Mutating a nanobody against an Elusimicrobiota zinc-finger domain

The target is a transcription factor zinc-finger domain-containing protein from unclassified Elusimicrobiota, possibly just one domain of it: MAHCPKCRVIELEEFDSEKGIKLDQCPECGGRWFDMGELEKSSAHPEKVAQAKIDGPLRPRETDRNCPRCDRAMLNAGFISEFLRADLCQDGHGLWLDKHELHLVDKLLAE

The starting nanobody, numbered sequentially along its chain like the target: QVQLQESGGGLVQAGGSLRVSCAASGRDTDFIMWAWFRQAPGKEREFLAAMILGGRTYYGDSVRGRFTISRDYAKNSVDLQLDGLRPEDTAVYYCAAGRKLLSYAELNKLAYWGQGTQVTVSS

The two are predicted to dock like this:
């Protein structure tokens, strides 16, 4: 049972994305969790995601948000750009994007 | 063609406030990034604030807590509220915008720039 890293008590809801990938989204705040590999599969530009992983976390900061898979504190960091923030599971389970970042991600990766 | 125009600059006493605005005109104004910079004579252009598609905002360390970037949908502008002004804030203030997500180090490569508005803070 996975909980929203932002809203804490709200359970994430699974939905089928347009590309047929099952993703998790918070019904309260609209943020989205991507398990390892799901962002790449959701993207027309998986090479940008791969390069961001090679480049590593940008301007990382501590956060009180926990990974919905392992419940350990995540790392807030930029990926692709310092201006695109995600919460990254330090054990590699995936990443969380707030609703605000989803508009930017959709524009950058939907092509 | 896209044109950016700053407004709202002027002379203000130390401790005072000003609001500068950046309006975009022309077609294809769907920007990913908006940013404000300033440049004083003899100094390099300094990043002040950015607004990213989706509403997220970022600030330079020197102005955090004093300046606020916001969107004014009625005016179709991106504004910078300048509070707690000091004489060292005297500069030409520029807005910029672009359709690409740039890194912090690349912000001077934003595609569209206004001509700037002068802010002068007297002691």

Every structure here, and every gain, loss or tie in binding, is a computational estimate rather than a measurement.

1. G55E adds an acidic side chain to the nanobody's CDR2, where Gly55 has no steady contact with the target. The variant looks like a worse binder in the prediction than the baseline, which is the starting design. It has no dependable bound structure, and lost contacts cannot explain the result. The loop may need glycine's backbone freedom here.

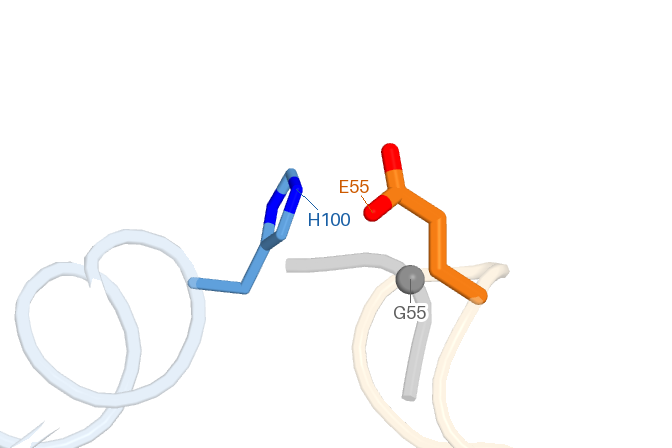
G55E near the target's His100, with the old side chain in gray, the new one in orange and target residues in blue. Here and below, any dashes link polar atoms that lie close in one sampled model; a bond that most other predictions lack is treated as absent in the text.

2. L101G removes a CDR3 side chain that lies against the target's Ser81, Leu84, Leu104 and Leu108. With this mutation, the predicted verdict is severe impairment. The model can no longer place the nanobody with confidence. Three target leucines make a greasy patch, and glycine probably leaves it uncovered while also loosening the loop.

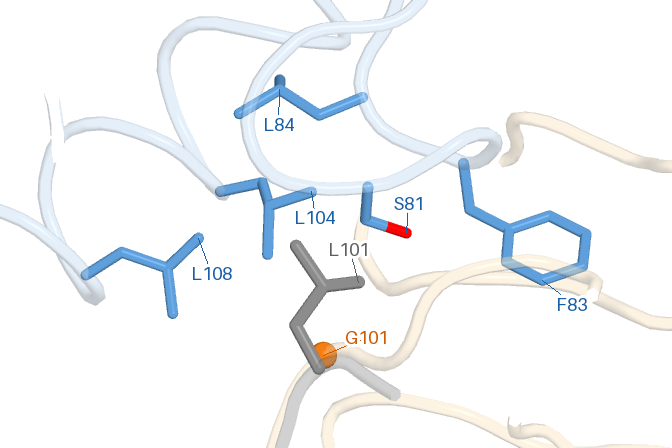
L101G overlaid on the baseline's pose, with the target's Ser81, Phe83, Leu84, Leu104 and Leu108.

3. T57K puts a long, positive side chain in place of Thr57, a CDR2 residue with no lasting target contact. The computed effect on binding is strongly detrimental. No reliable complex emerges, and the contacts offer no explanation. One possibility is that the β-branched threonine steadies the strand between the nanobody's Arg56 and Tyr58, both of which reach the target.

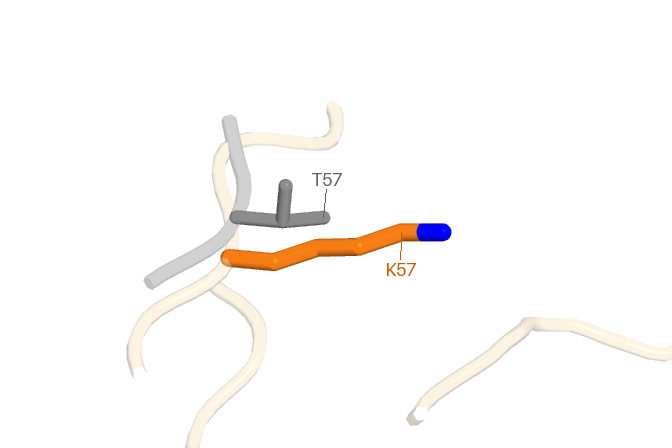
T57K, with no target residue close enough to be drawn.

4. Y104R replaces a CDR3 tyrosine that rests on the target's Phe83 and hydrogen bonds through its own backbone to the target's Glu82. The model says this greatly weakens the interface. The variant's position on the target is uncertain. Arginine could in principle keep a backbone bond, so the likelier cost is trading an aromatic partner for a charge beside Phe83.

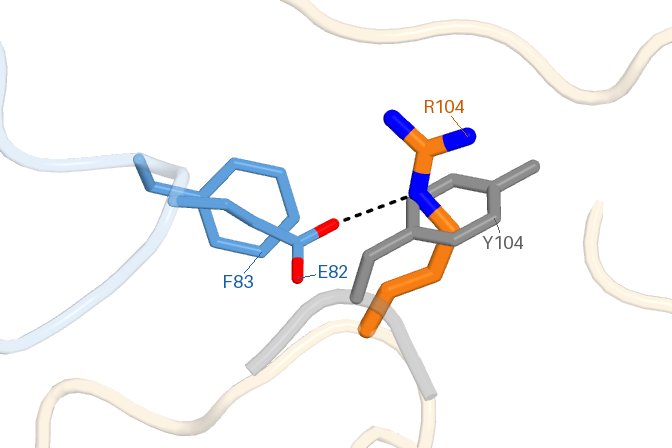
Y104R with the target's Glu82 and Phe83.

5. I32W enlarges Ile32 of CDR1, which sits against Leu104 and Lys107 on a target helix. In silico, affinity falls far below the baseline's. The prediction yields no trustworthy arrangement of the two chains. Tryptophan is still hydrophobic, so I suspect shape: a rigid indole may not fit where a compact isoleucine meets the helix.

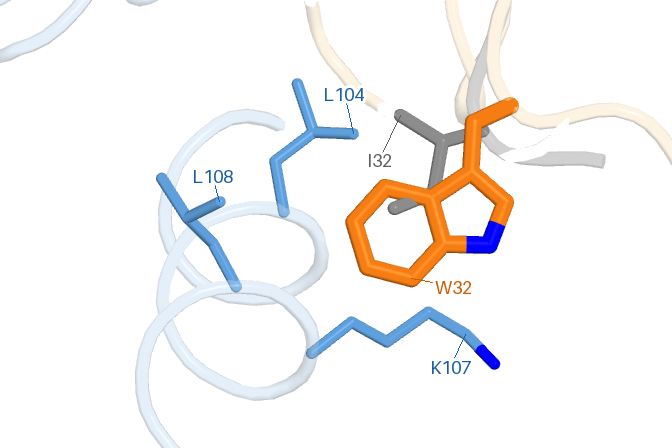
I32W with the target's Leu104, Lys107 and Leu108.

6. L107R introduces a charge at Leu107 in CDR3, another residue touching the target's Phe83. The predicted call is sharply reduced binding. Again there is no convincing docked structure. The nanobody's Met33, Ile52, Tyr58, Tyr104 and Leu107 all gather around that one ring, and a guanidinium group would probably be costly to desolvate in such company.

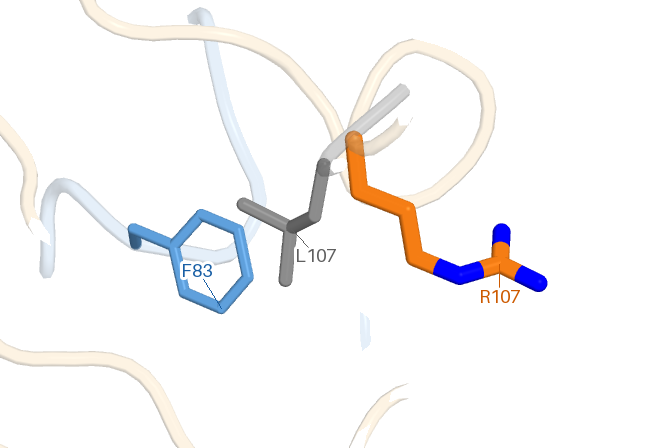
L107R with the target's Phe83.

7. I52F swaps in an aromatic ring for Ile52, a CDR2 residue in contact with both Phe83 and Leu104 of the target. The variant looks like a much worse binder than the baseline in the model. Its binding mode is unresolved. The space between those two target residues may suit a branched aliphatic side chain and be too tight for a phenyl ring.

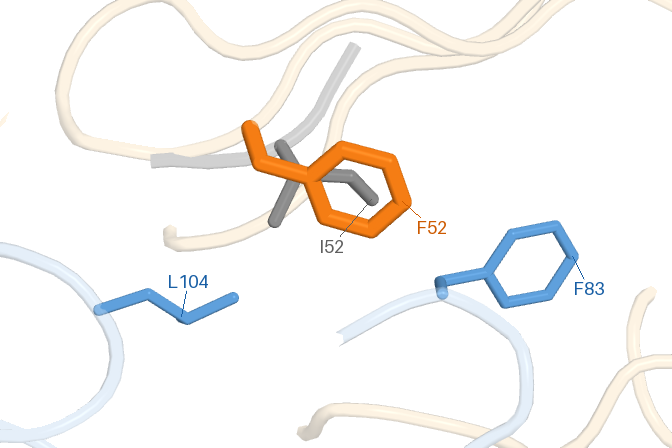
I52F with the target's Phe83 and Leu104.

8. R56L changes the CDR2 arginine that forms salt bridges with the target's Asp98 and Glu101 and also leans on Glu101. If it is introduced, binding is expected to suffer badly. No well-defined complex is found. Leucine cannot pair with either carboxylate, so the likely problem is two acidic groups left facing a hydrocarbon.

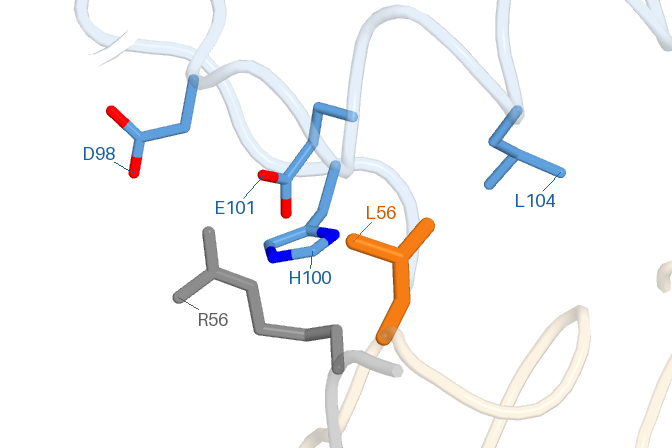
R56L with the target's Asp98, His100, Glu101 and Leu104.

9. Y58S shrinks Tyr58 in CDR2, which lies against the target's Phe83 and Arg85 and hydrogen bonds to the backbone of Phe83. The predicted effect on binding is very unfavorable. The nanobody has no secure placement. Serine retains a hydroxyl, but on a much shorter side chain, and it presumably cannot fill the space that the ring occupied.

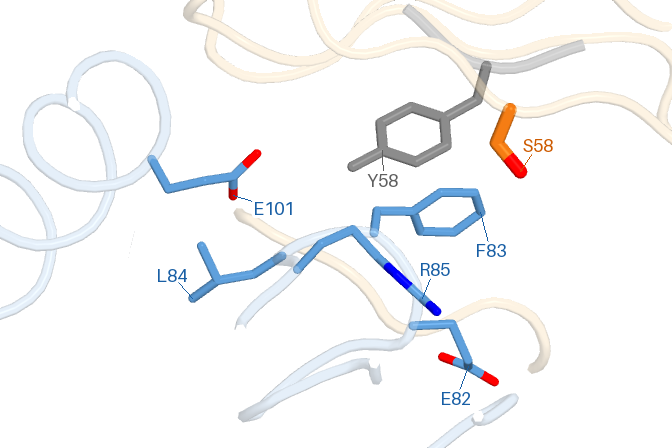
Y58S with the target's Glu82, Phe83, Leu84, Arg85 and Glu101.

10. R56M puts a long, flexible, neutral side chain where the nanobody's Arg56 pairs with the target's Asp98 and Glu101. The model says it weakens the interface, though less severely than leucine. The bound geometry is still unreliable. Methionine may mimic the aliphatic stem of arginine better than leucine does, but it supplies no charge for the salt bridges.

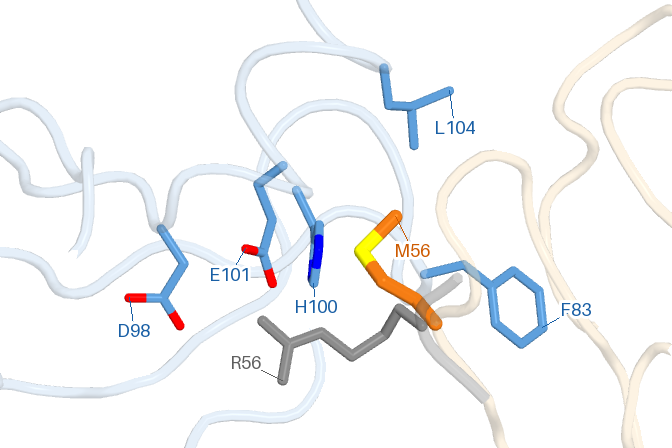
R56M with the target's Phe83, Asp98, His100, Glu101 and Leu104.

11. G54R adds a large, basic side chain at Gly54 in CDR2, which only grazes the target's His100. In silico, affinity declines steeply relative to the baseline. The model settles on no credible complex. The faint original contact says little about why, but arginine could crowd the target helix or distort a turn that depends on glycine.

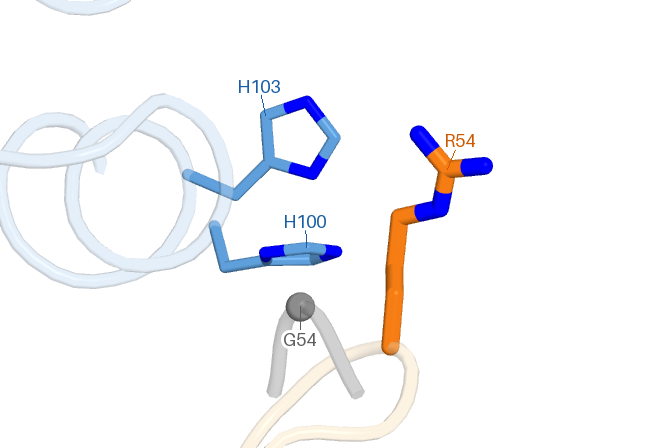
G54R superimposed on the baseline's pose, with the target's His100 and His103.

12. Next, R56Y offers the target's Asp98 and Glu101 a phenol in place of the arginine that bridges them. The predicted call is a large loss of binding. There is no firm structure from which to read new contacts. Branched, flexible and aromatic replacements have now all fared worse, and the simplest reading is that this acidic pair needs a positive partner.

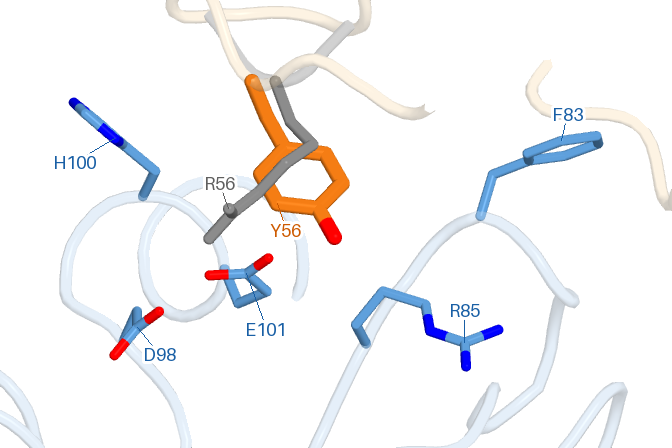
R56Y with the target's Phe83, Arg85, Asp98, His100 and Glu101.

13. L101K places a lysine where the nanobody's Leu101 meets the target's Ser81, Leu84, Leu104 and Leu108. The variant is predicted to be a far poorer binder than the baseline. How it would dock remains unclear. Lysine has the methylenes that glycine lacks, but it would bring a charge into a leucine patch, so both results suggest a need for nonpolar bulk.

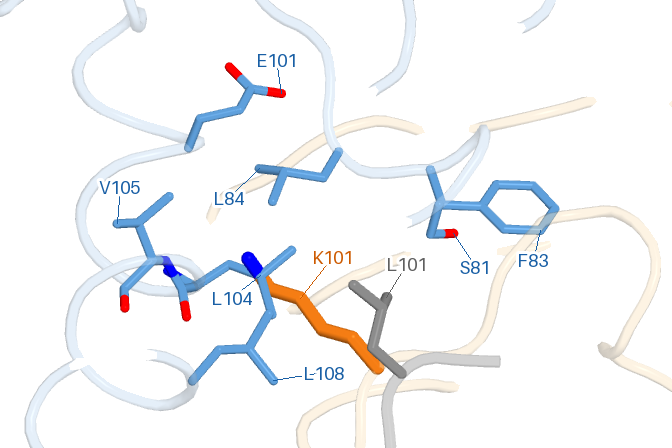
L101K overlaid on the baseline's pose, with the target's Ser81, Phe83, Leu84, Glu101, Leu104, Val105 and Leu108.

14. L102H alters a CDR3 residue whose link to the target is a hydrogen bond from its own backbone to Ser81. With histidine here, the computed verdict is major impairment. The complex is not predicted with any assurance. Histidine has the same backbone groups, so the contact does not explain this. Perhaps the leucine side chain helps hold CDR3 in shape.

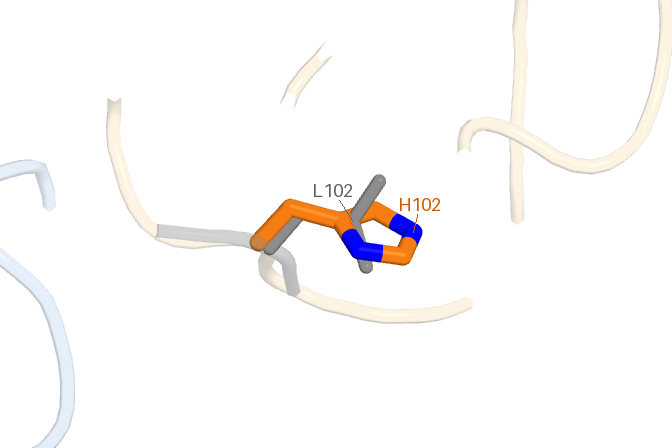
L102H, with no target residue near enough to be shown.

15. Y58N substitutes a small amide for the nanobody's Tyr58, with its ring against the target's Phe83 and Arg85 and its hydrogen bond to the Phe83 backbone. The modelled effect on binding is heavily detrimental. No dependable orientation comes out of the prediction. As with serine, the ability to hydrogen bond seems unable to make up for a missing ring.

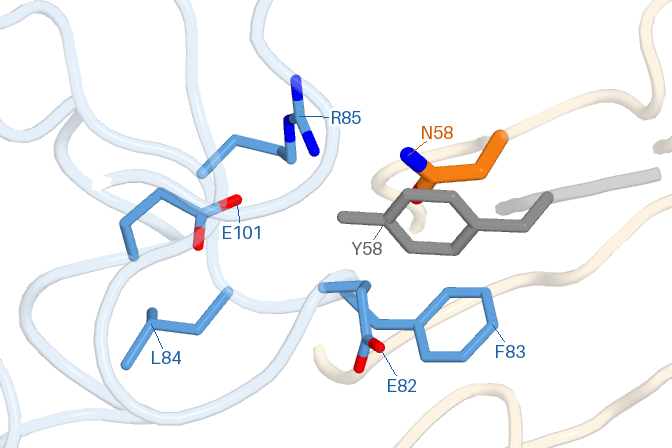
Y58N with the target's Glu82, Phe83, Leu84, Arg85 and Glu101.

16. Y58F takes just the hydroxyl off the same tyrosine, which bonds to the target's Phe83 backbone while its ring touches Phe83 and Arg85. The model says this strengthens the interface, and the variant becomes the baseline. Phe58 keeps both packing contacts and loses the hydrogen bond. Together with the serine and asparagine variants, this points to the ring as the useful part. The hydroxyl may cost more to desolvate than its bond repays.

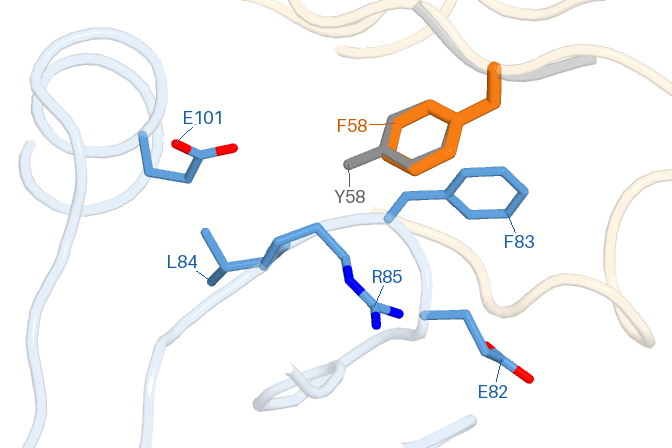
Y58F with the target's Glu82, Phe83, Leu84, Arg85 and Glu101.

17. D30L, made on the Y58F baseline, replaces a CDR1 aspartate that just brushes the target's Lys107. In silico, affinity declines, and the mutation is not kept. Leu30 finds no steady contact with the target. The aspartate may provide a loose electrostatic attraction to the lysine, whereas leucine adds hydrophobic surface with no target residue to cover it.

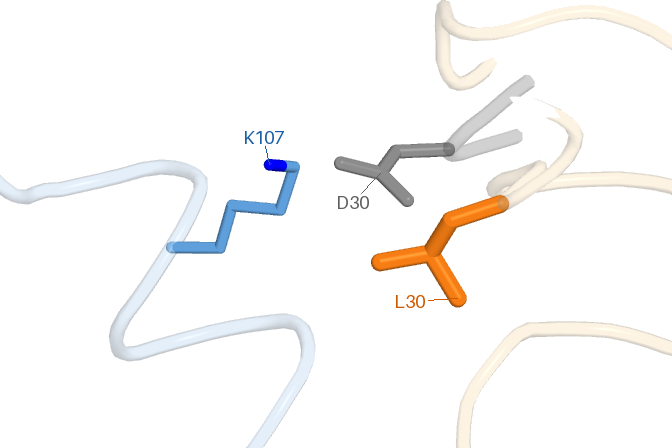
D30L with the target's Lys107.

18. S103R, also made on the Y58F baseline, lengthens Ser103 in CDR3, which only skims the target's Ser81, Glu82 and Phe83. The predicted call is enhanced binding, and the mutation is carried forward. Arg103 forms a salt bridge with the target's Asp55, lies along its Leu58 and Ser81, and hydrogen bonds to the backbone of its Ile80. The gain probably comes from reach: the long stem packs while the charged tip finds partners that serine is too short to engage.

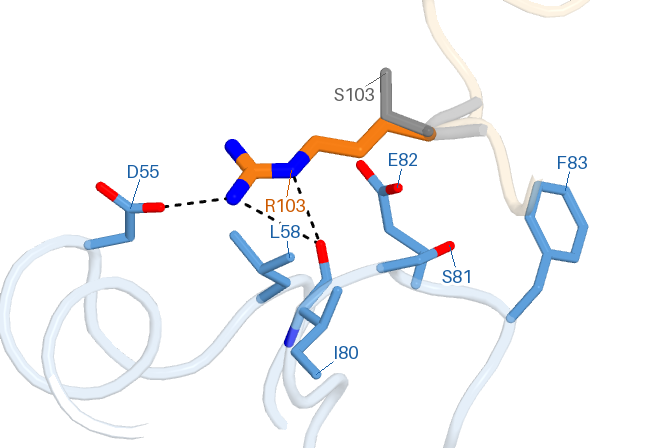
S103R with the target's Asp55, Leu58, Ile80, Ser81, Glu82 and Phe83.

The best design overall is Y58F+S103R, which is predicted to bind far better than the starting nanobody, with moderate confidence in its modelled interface. Its sequence is: QVQLQESGGGLVQAGGSLRVSCAASGRDTDFIMWAWFRQAPGKEREFLAAMILGGRTFYGDSVRGRFTISRDYAKNSVDLQLDGLRPEDTAVYYCAAGRKLLRYAELNKLAYWGQGTQVTVSS

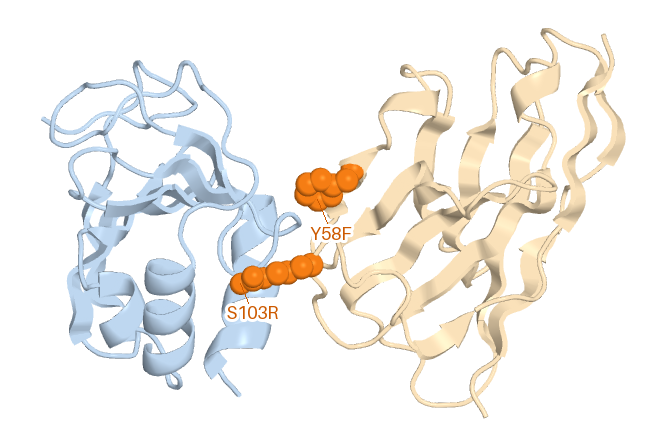
The whole final complex, with the target in pale blue, the nanobody in pale orange and the side chains changed by Y58F+S103R as orange spheres.

The predictions favor a binder that surrounds the target's Phe83 with well-fitted hydrophobic side chains, here Met33, Ile52, Phe58, Tyr104 and Leu107. Binder position 58 does best with a plain aromatic ring, which also meets the target's Arg85. The target's Leu84, Leu104 and Leu108 call for an aliphatic side chain such as the binder's Leu101, while the binder's Ile32 and Leu53 cover the helix around the target's Lys107.

Positive charge is favored where it meets an acid: the binder's Arg56 against the target's Asp98 and Glu101, and its Arg103 against the target's Asp55. The binder's backbone contributes too, with hydrogen bonds from Gly54, Leu102 and Tyr104 to the target's His100, Ser81 and Glu82, respectively.

The models argue against positive charges at binder positions 101, 104 and 107, bulky aromatics at 32 and 52, small polar residues at 58, and neutral residues at 56. They also favor keeping the binder's Asp30, Gly54, Gly55, Thr57 and Leu102, although these have little or no side-chain contact with the target. Each was tested with only one replacement, and because most of the weaker variants lack a reliable structure, the reasons for these preferences remain inferences.